Biochemist: A tryptophan on a loop marks this site on our target, a SnoaL-like domain-containing protein from Actinomycetes.

The target sequence is: MVYEVPSPVQASVDATNAGDLEAFLASFTPDGVVDDWGRVFTGPAEITEWSNNEYIGKKLTLEVTSTRSEGDVTTVIADVGGDGFNGPSTFIYAVDGDRVARMTIRE

The starting minibinder, 75 residues long, is: SELERFLDRLRPRYTEEELEIFVYLMRRFKDMVEDAAKNGGEAEKSALSFFRTMMKFFLSNGLTDEEIAELYRAA

Co-folded model of the target and the binder:
Amino acid sequence: MVYEVPSPVQASVDATNAGDLEAFLASFTPDGVVDDWGRVFTGPAEITEWSNNEYIGKKLTLEVTSTRSEGDVTTVIADVGGDGFNGPSTFIYAVDGDRVARMTIRE
Amino acid sequence: SELERFLDRLRPRYTEEELEIFVYLMRRFKDMVEDAAKNGGEAEKSALSFFRTMMKFFLSNGLTDEEIAELYRAA
Repeated sequence: MVYEVPSPVQASVDATNAGDLEAFLASFTPDGVVDDWGRVFTGPAEITEWSNNEYIGKKLTLEVTSTRSEGDVTTVIADVGGDGFNGPSTFIYAVDGDRVARMTIRE
Repeated sequence: SELERFLDRLRPRYTEEELEIFVYLMRRFKDMVEDAAKNGGEAEKSALSFFRTMMKFFLSNGLTDEEIAELYRAA
């Protein structure tokens, strides 16, 4: 599905839906951050471990239902599927240049 | 409810968003513990990893061990 989001945000969503850890990591800045309901993972090693346990390793799928961008922040609302949590979630991306500096997951 | 009474005692120290996060994380942990009990193996590893980062978050936000135990019971 094509949406109106910055290219690194689209890359992150596409990598998630493809189960592609390497592409997912590549969408981040080198010191990029995942904030999963307050639990913070910084850099590729921490994000890889988290992703294997709870994200790509749980075969998450994102069915995007809404997007909006303001400045360097893009908010994506998606129905989450896969082997872990299922249901709607809000993904808040802070973009730095052509990469994601921070992906925040909330309700 | 027991949860509502517990949260009321925390409200002077925390925003509504912070309280929502505490409850969400504990409930997610309980779900992971149930999955680990049923499936063992990788599910146990995932629950332990989640527990460690959840406890780090709770303690860094100033919850005491007693408050965390009460949250576990009430959530």

How do they meet?

Structural biologist: Every structure and outcome here is computed rather than measured, so real binding may differ. On binder helix 2, Ile21 and Tyr24 rest against that tryptophan, Trp37, and Leu25 against target Arg39. Binder Glu17 forms a salt bridge with target Arg106, and binder Arg28 with target Asp36 and Glu54. Helix 3 meets target Gly38, Arg39, Phe41 and Asn53. Each trial mutates the incumbent, the best design so far.

Biochemist: With Tyr24 to Phe and Thr53 to Asp, does it bind more or less avidly?

Structural biologist: Less avidly, the prediction says. Binder Tyr24 lies against Trp37, while Thr53 hydrogen-bonds to target Arg39 and packs against it and Phe41. The variant has no reliable placement, and I cannot separate the loss of the tyrosine hydroxyl from the change at 53.

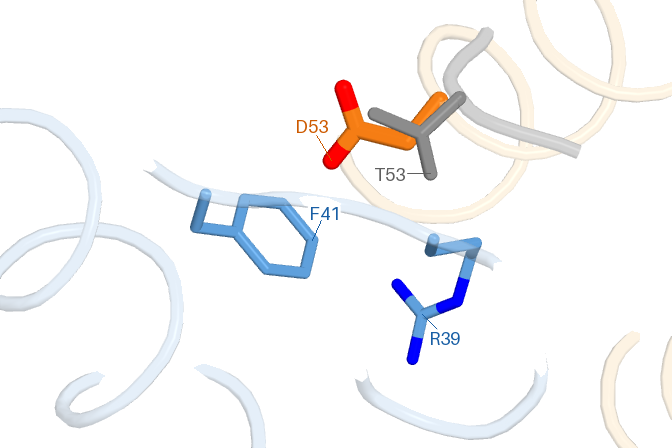
Binder Thr53 to Asp, with the old side chain gray, the new one orange, and target Arg39 and Phe41 blue. Each close-up shows one of several predicted models, with close polar atoms joined by dashes; the text counts only contacts that most of the models share.

Biochemist: What happens to affinity with Met54 to Gln?

Structural biologist: Predicted affinity falls sharply. Met54, on helix 3, only grazes target Arg39, and the variant's pose is uncertain, so contacts don't explain it. Perhaps a polar amide disturbs the binder's own packing.

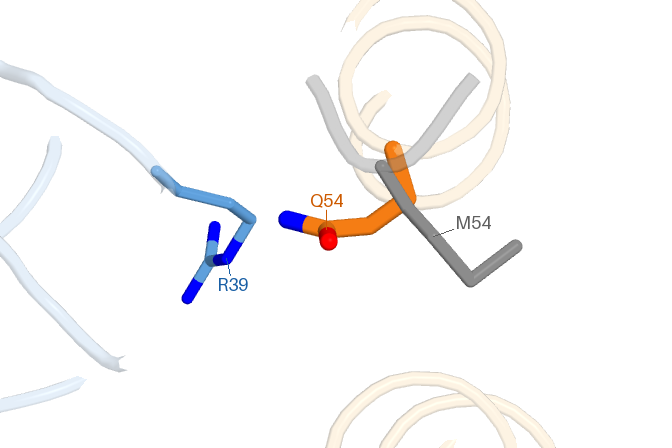
Met54 to Gln, overlaid on the incumbent's pose, beside target Arg39.

Biochemist: Briefly, Phe57 to Glu and binding?

Structural biologist: Impairs it badly in the model, leaving no dependable pose. This helix 3 ring covers target Gly38. Glycine exposes backbone for a flat ring to lie on, and a carboxylate probably makes a poor substitute.

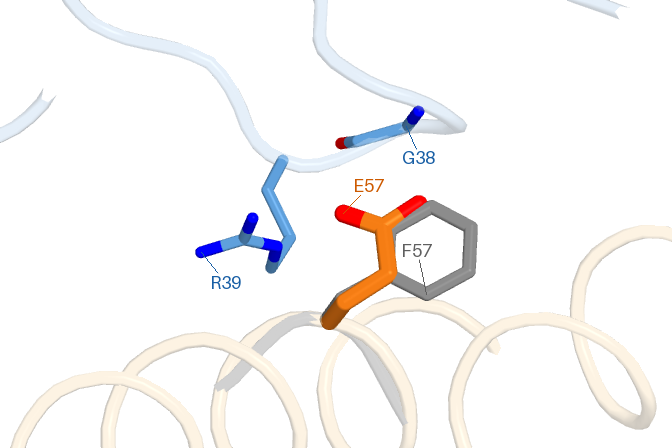
Phe57 to Glu, overlaid on the incumbent's pose, with target Gly38 and Arg39.

Biochemist: Does the Glu20 to Phe variant bind more or less avidly?

Structural biologist: Far less avidly, by prediction. Glu20, on helix 2, sits near the like-charged target Glu107, yet replacing it yields no clear pose. Any relief from repulsion may be outweighed by placing a bulky hydrophobic ring beside a charge.

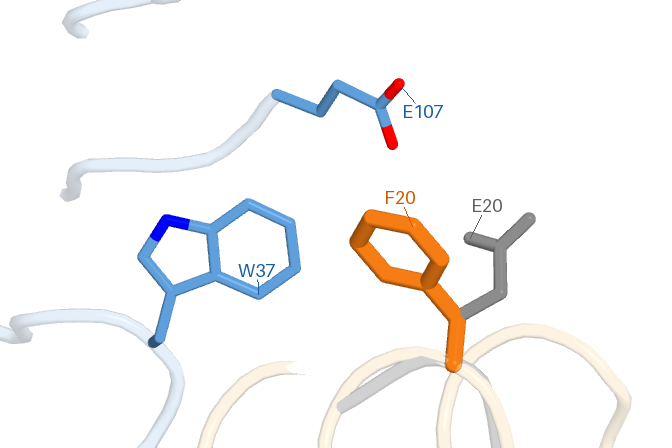
Glu20 to Phe, overlaid on the incumbent's pose, with target Trp37 and Glu107.

Biochemist: How does affinity respond to Glu20 to Leu plus Tyr24 to Val?

Structural biologist: Computed affinity falls steeply, and the new contacts are unresolved. Leucine cannot pair with target Glu107, and valine may be too short to replace tyrosine against Trp37. Either could be responsible.

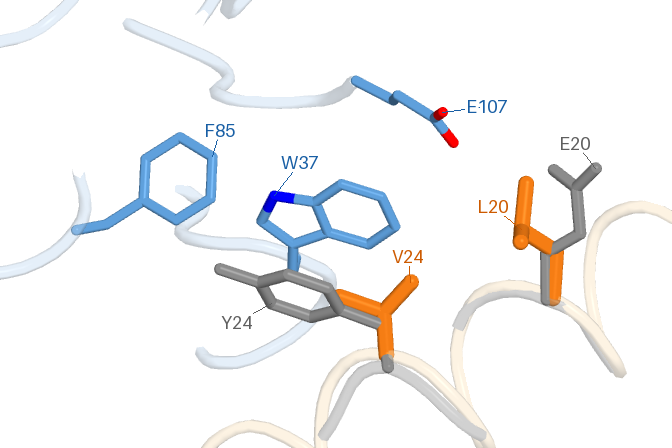
Tyr24 to Val and Glu20 to Leu, overlaid on the incumbent's pose, with target Trp37, Phe85 and Glu107.

Biochemist: Ile21 to Trp and binding?

Structural biologist: A severe predicted impairment. Isoleucine fits against target Trp37, whereas the variant finds no convincing position. I infer that an indole is too bulky for that space.

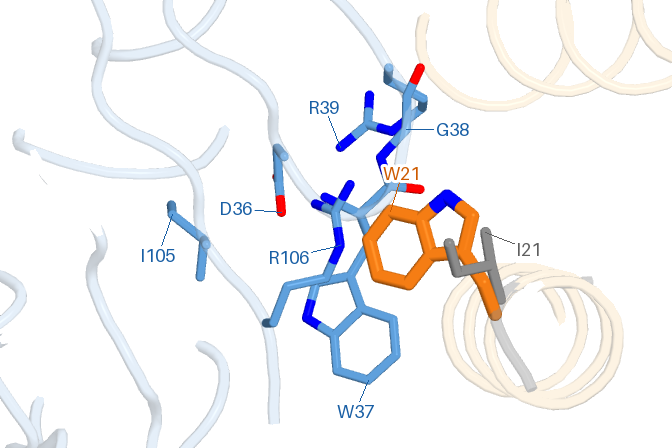
Ile21 to Trp, overlaid on the incumbent's pose, with target residues including Trp37 and Arg106.

Biochemist: Is binding more or less avid with Tyr24 to Ser?

Structural biologist: Much less avid, as modelled, with no settled pose. Serine keeps a hydroxyl but probably cannot reach target Trp37 as the tyrosine ring does.

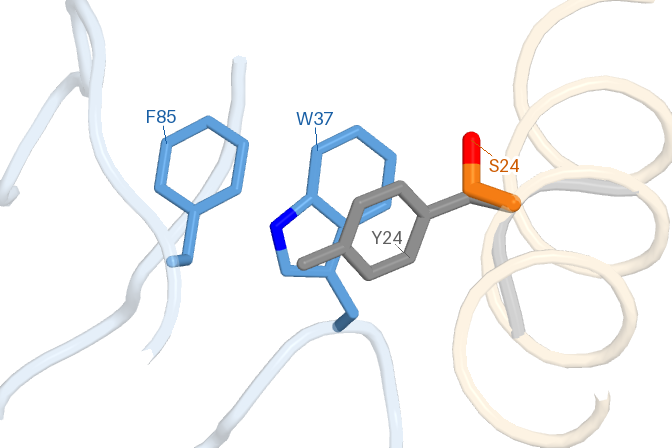
Tyr24 to Ser, overlaid on the incumbent's pose, with target Trp37 and Phe85.

Biochemist: What does Tyr24 to Ile do to affinity?

Structural biologist: Expected affinity drops a long way. The ring against target Trp37 is gone, and the new placement is doubtful. Isoleucine is hydrophobic but branched, which suggests that flat shape matters here.

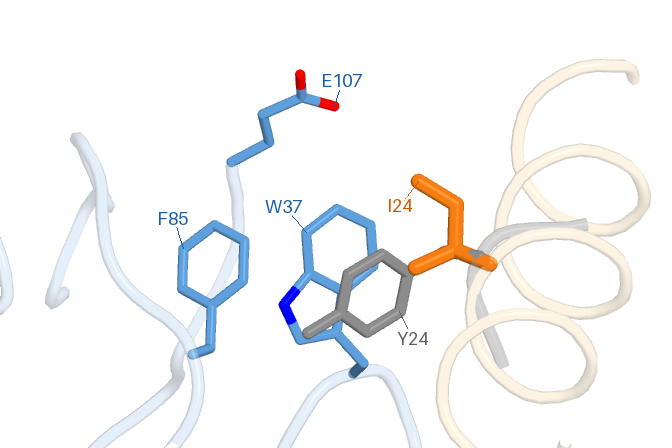
Tyr24 to Ile, with target Trp37 and Phe85.

Biochemist: In short, Arg28 to Lys?

Structural biologist: It greatly impairs predicted binding. Arginine bridges target Asp36 and Glu54, despite target Arg39 nearby, while lysine gives no trustworthy pose. The charge is unchanged, so the broad guanidinium group is probably what spans both acids.

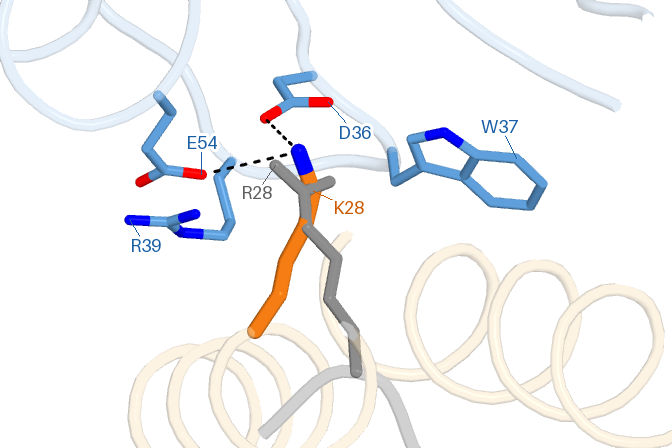
Arg28 to Lys, with target Asp36, Trp37, Arg39 and Glu54.

Biochemist: Does Phe50 to Gln make binding more or less avid?

Structural biologist: Far less avid, in the model. Phe50, on helix 3, lies against target Arg39, and aromatic faces suit arginine. The variant cannot be placed reliably, but glutamine presumably offers too little of that surface.

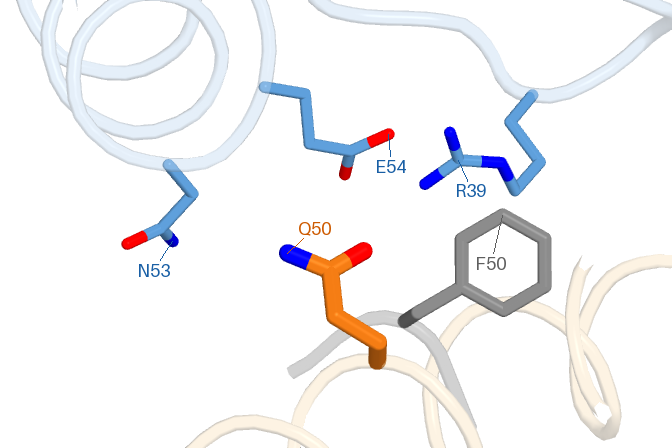
Phe50 to Gln, overlaid on the incumbent's pose, with target Arg39, Asn53 and Glu54.

Biochemist: What happens to affinity with Tyr24 to His?

Structural biologist: Predicted affinity rises greatly. Histidine keeps tyrosine's packing against target Trp37 and adds a hydrogen bond to it. Its compact ring seems to supply both a flat face and a well-placed nitrogen. This variant replaces the starting design as incumbent.

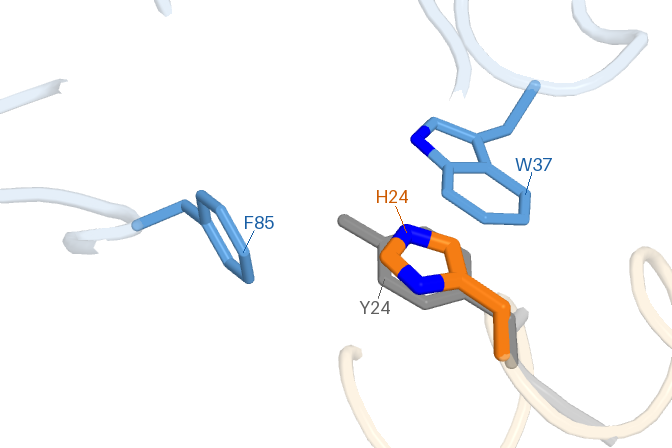
Tyr24 to His, with target Trp37 and Phe85.

Biochemist: Briefly, Glu20 to Arg with Gly41 to Pro?

Structural biologist: They improve modelled binding, and both are kept. In the incumbent, Glu20 just brushes target Trp37; arginine brushes Glu107 too, bringing a complementary charge. Binder position 41, on helix 3, has no lasting target contact before or after, though proline might stiffen the backbone. Neither mutation can take the credit alone.

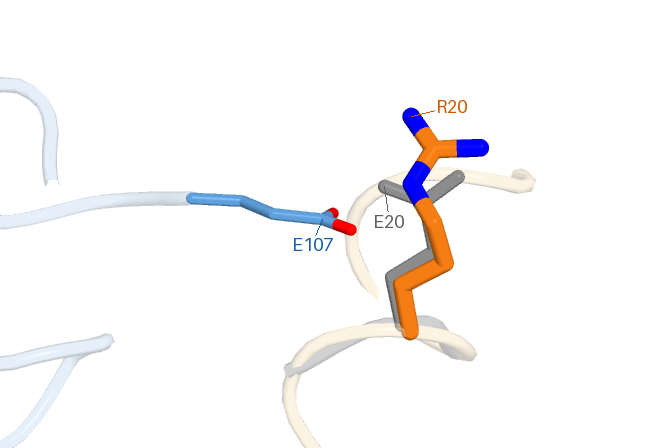
Glu20 to Arg, with target Glu107.

Biochemist: With Arg20 to His and His24 to Leu, is binding more or less avid?

Structural biologist: Much less avid, by prediction, with no clear pose. Leucine's side chain cannot reproduce His24's hydrogen bond to target Trp37, and histidine at 20 offers Glu107 less reach and little charge. Both losses may contribute.

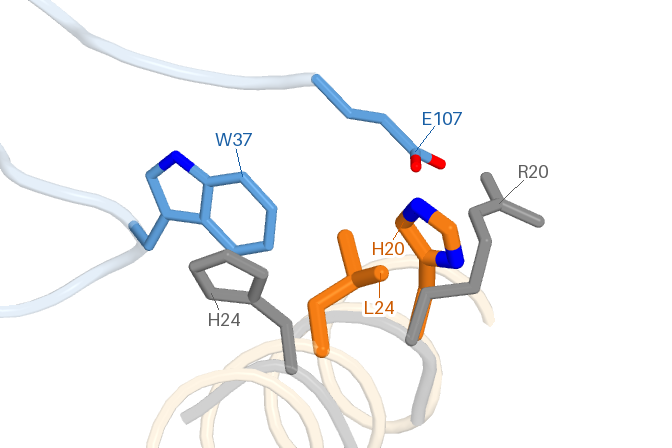
His24 to Leu and Arg20 to His, with target Trp37 and Glu107.

Biochemist: Where does affinity go with Leu25 to Tyr and Arg28 to Lys?

Structural biologist: Computed affinity falls heavily. Leu25 nestles against target Trp37 and Arg39, and Arg28 pairs with Asp36 and Glu54; their replacements' contacts are uncertain. Lysine alone is very costly in the starting design, so this says little about tyrosine.

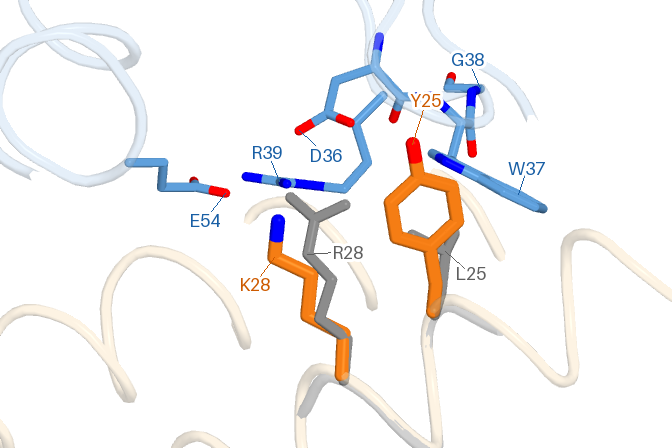
Arg28 to Lys and Leu25 to Tyr, overlaid on the incumbent's pose, with target Asp36, Trp37, Arg39 and Glu54.

Biochemist: Ile21 to Met and binding?

Structural biologist: Improves it in the prediction, so methionine stays. Both residues pack against target Trp37, and binder Thr53 now regains packing against target Arg39. A flexible, unbranched chain may settle in better than isoleucine or bulky tryptophan.

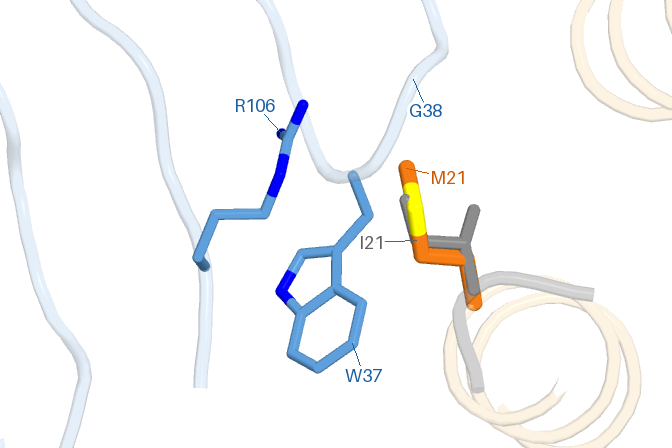
Ile21 to Met, with target Trp37, Gly38 and Arg106.

Biochemist: Does the Arg28 to Pro variant bind more or less avidly than the incumbent?

Structural biologist: Far less avidly, as computed, and without a credible pose. Proline cannot form arginine's salt bridges to target Asp36 and Glu54, and it probably distorts helix 2.

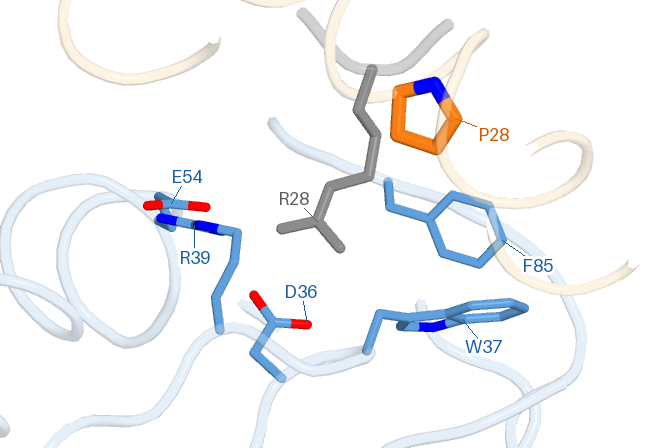
Arg28 to Pro, overlaid on the incumbent's pose, with target residues including Asp36 and Glu54.

Biochemist: Which design comes out best overall?

Structural biologist: The one carrying Glu20 to Arg, Ile21 to Met, Tyr24 to His and Gly41 to Pro. It ranks far above the start, with a confidently predicted interface.

Its sequence is: SELERFLDRLRPRYTEEELRMFVHLMRRFKDMVEDAAKNGPEAEKSALSFFRTMMKFFLSNGLTDEEIAELYRAA

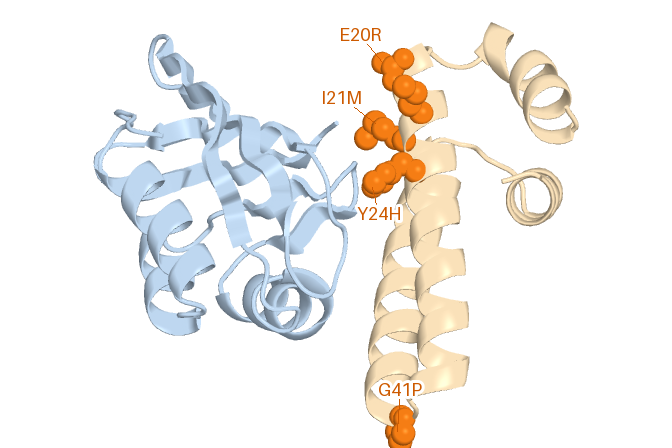
The whole final complex, with the target pale blue, the binder pale orange, and side chains that differ from the start as orange spheres.

Biochemist: So what does this target want from a binder?

Structural biologist: The predictions favor surrounding target Trp37 from helix 2, with flexible Met21, Leu25 and a small hydrogen-bonding ring, His24. They also favor matched charges: in the final complex, binder Glu17 pairs with target Arg106, Arg20 with Glu107, and Arg28 with Asp36 and Glu54.

On helix 3, they favor aromatic rings, with Phe50 against target Arg39 and Glu54, and Phe57 over Gly38. Small hydroxyl residues add hydrogen bonds, binder Ser46 to target Asn53 and Thr53 to Arg39, though no trial isolates either.

They argue against serine or branched aliphatic residues at binder position 24, tryptophan at 21, phenylalanine at 20, and lysine or proline at 28, and they favor keeping 50, 54 and 57 hydrophobic.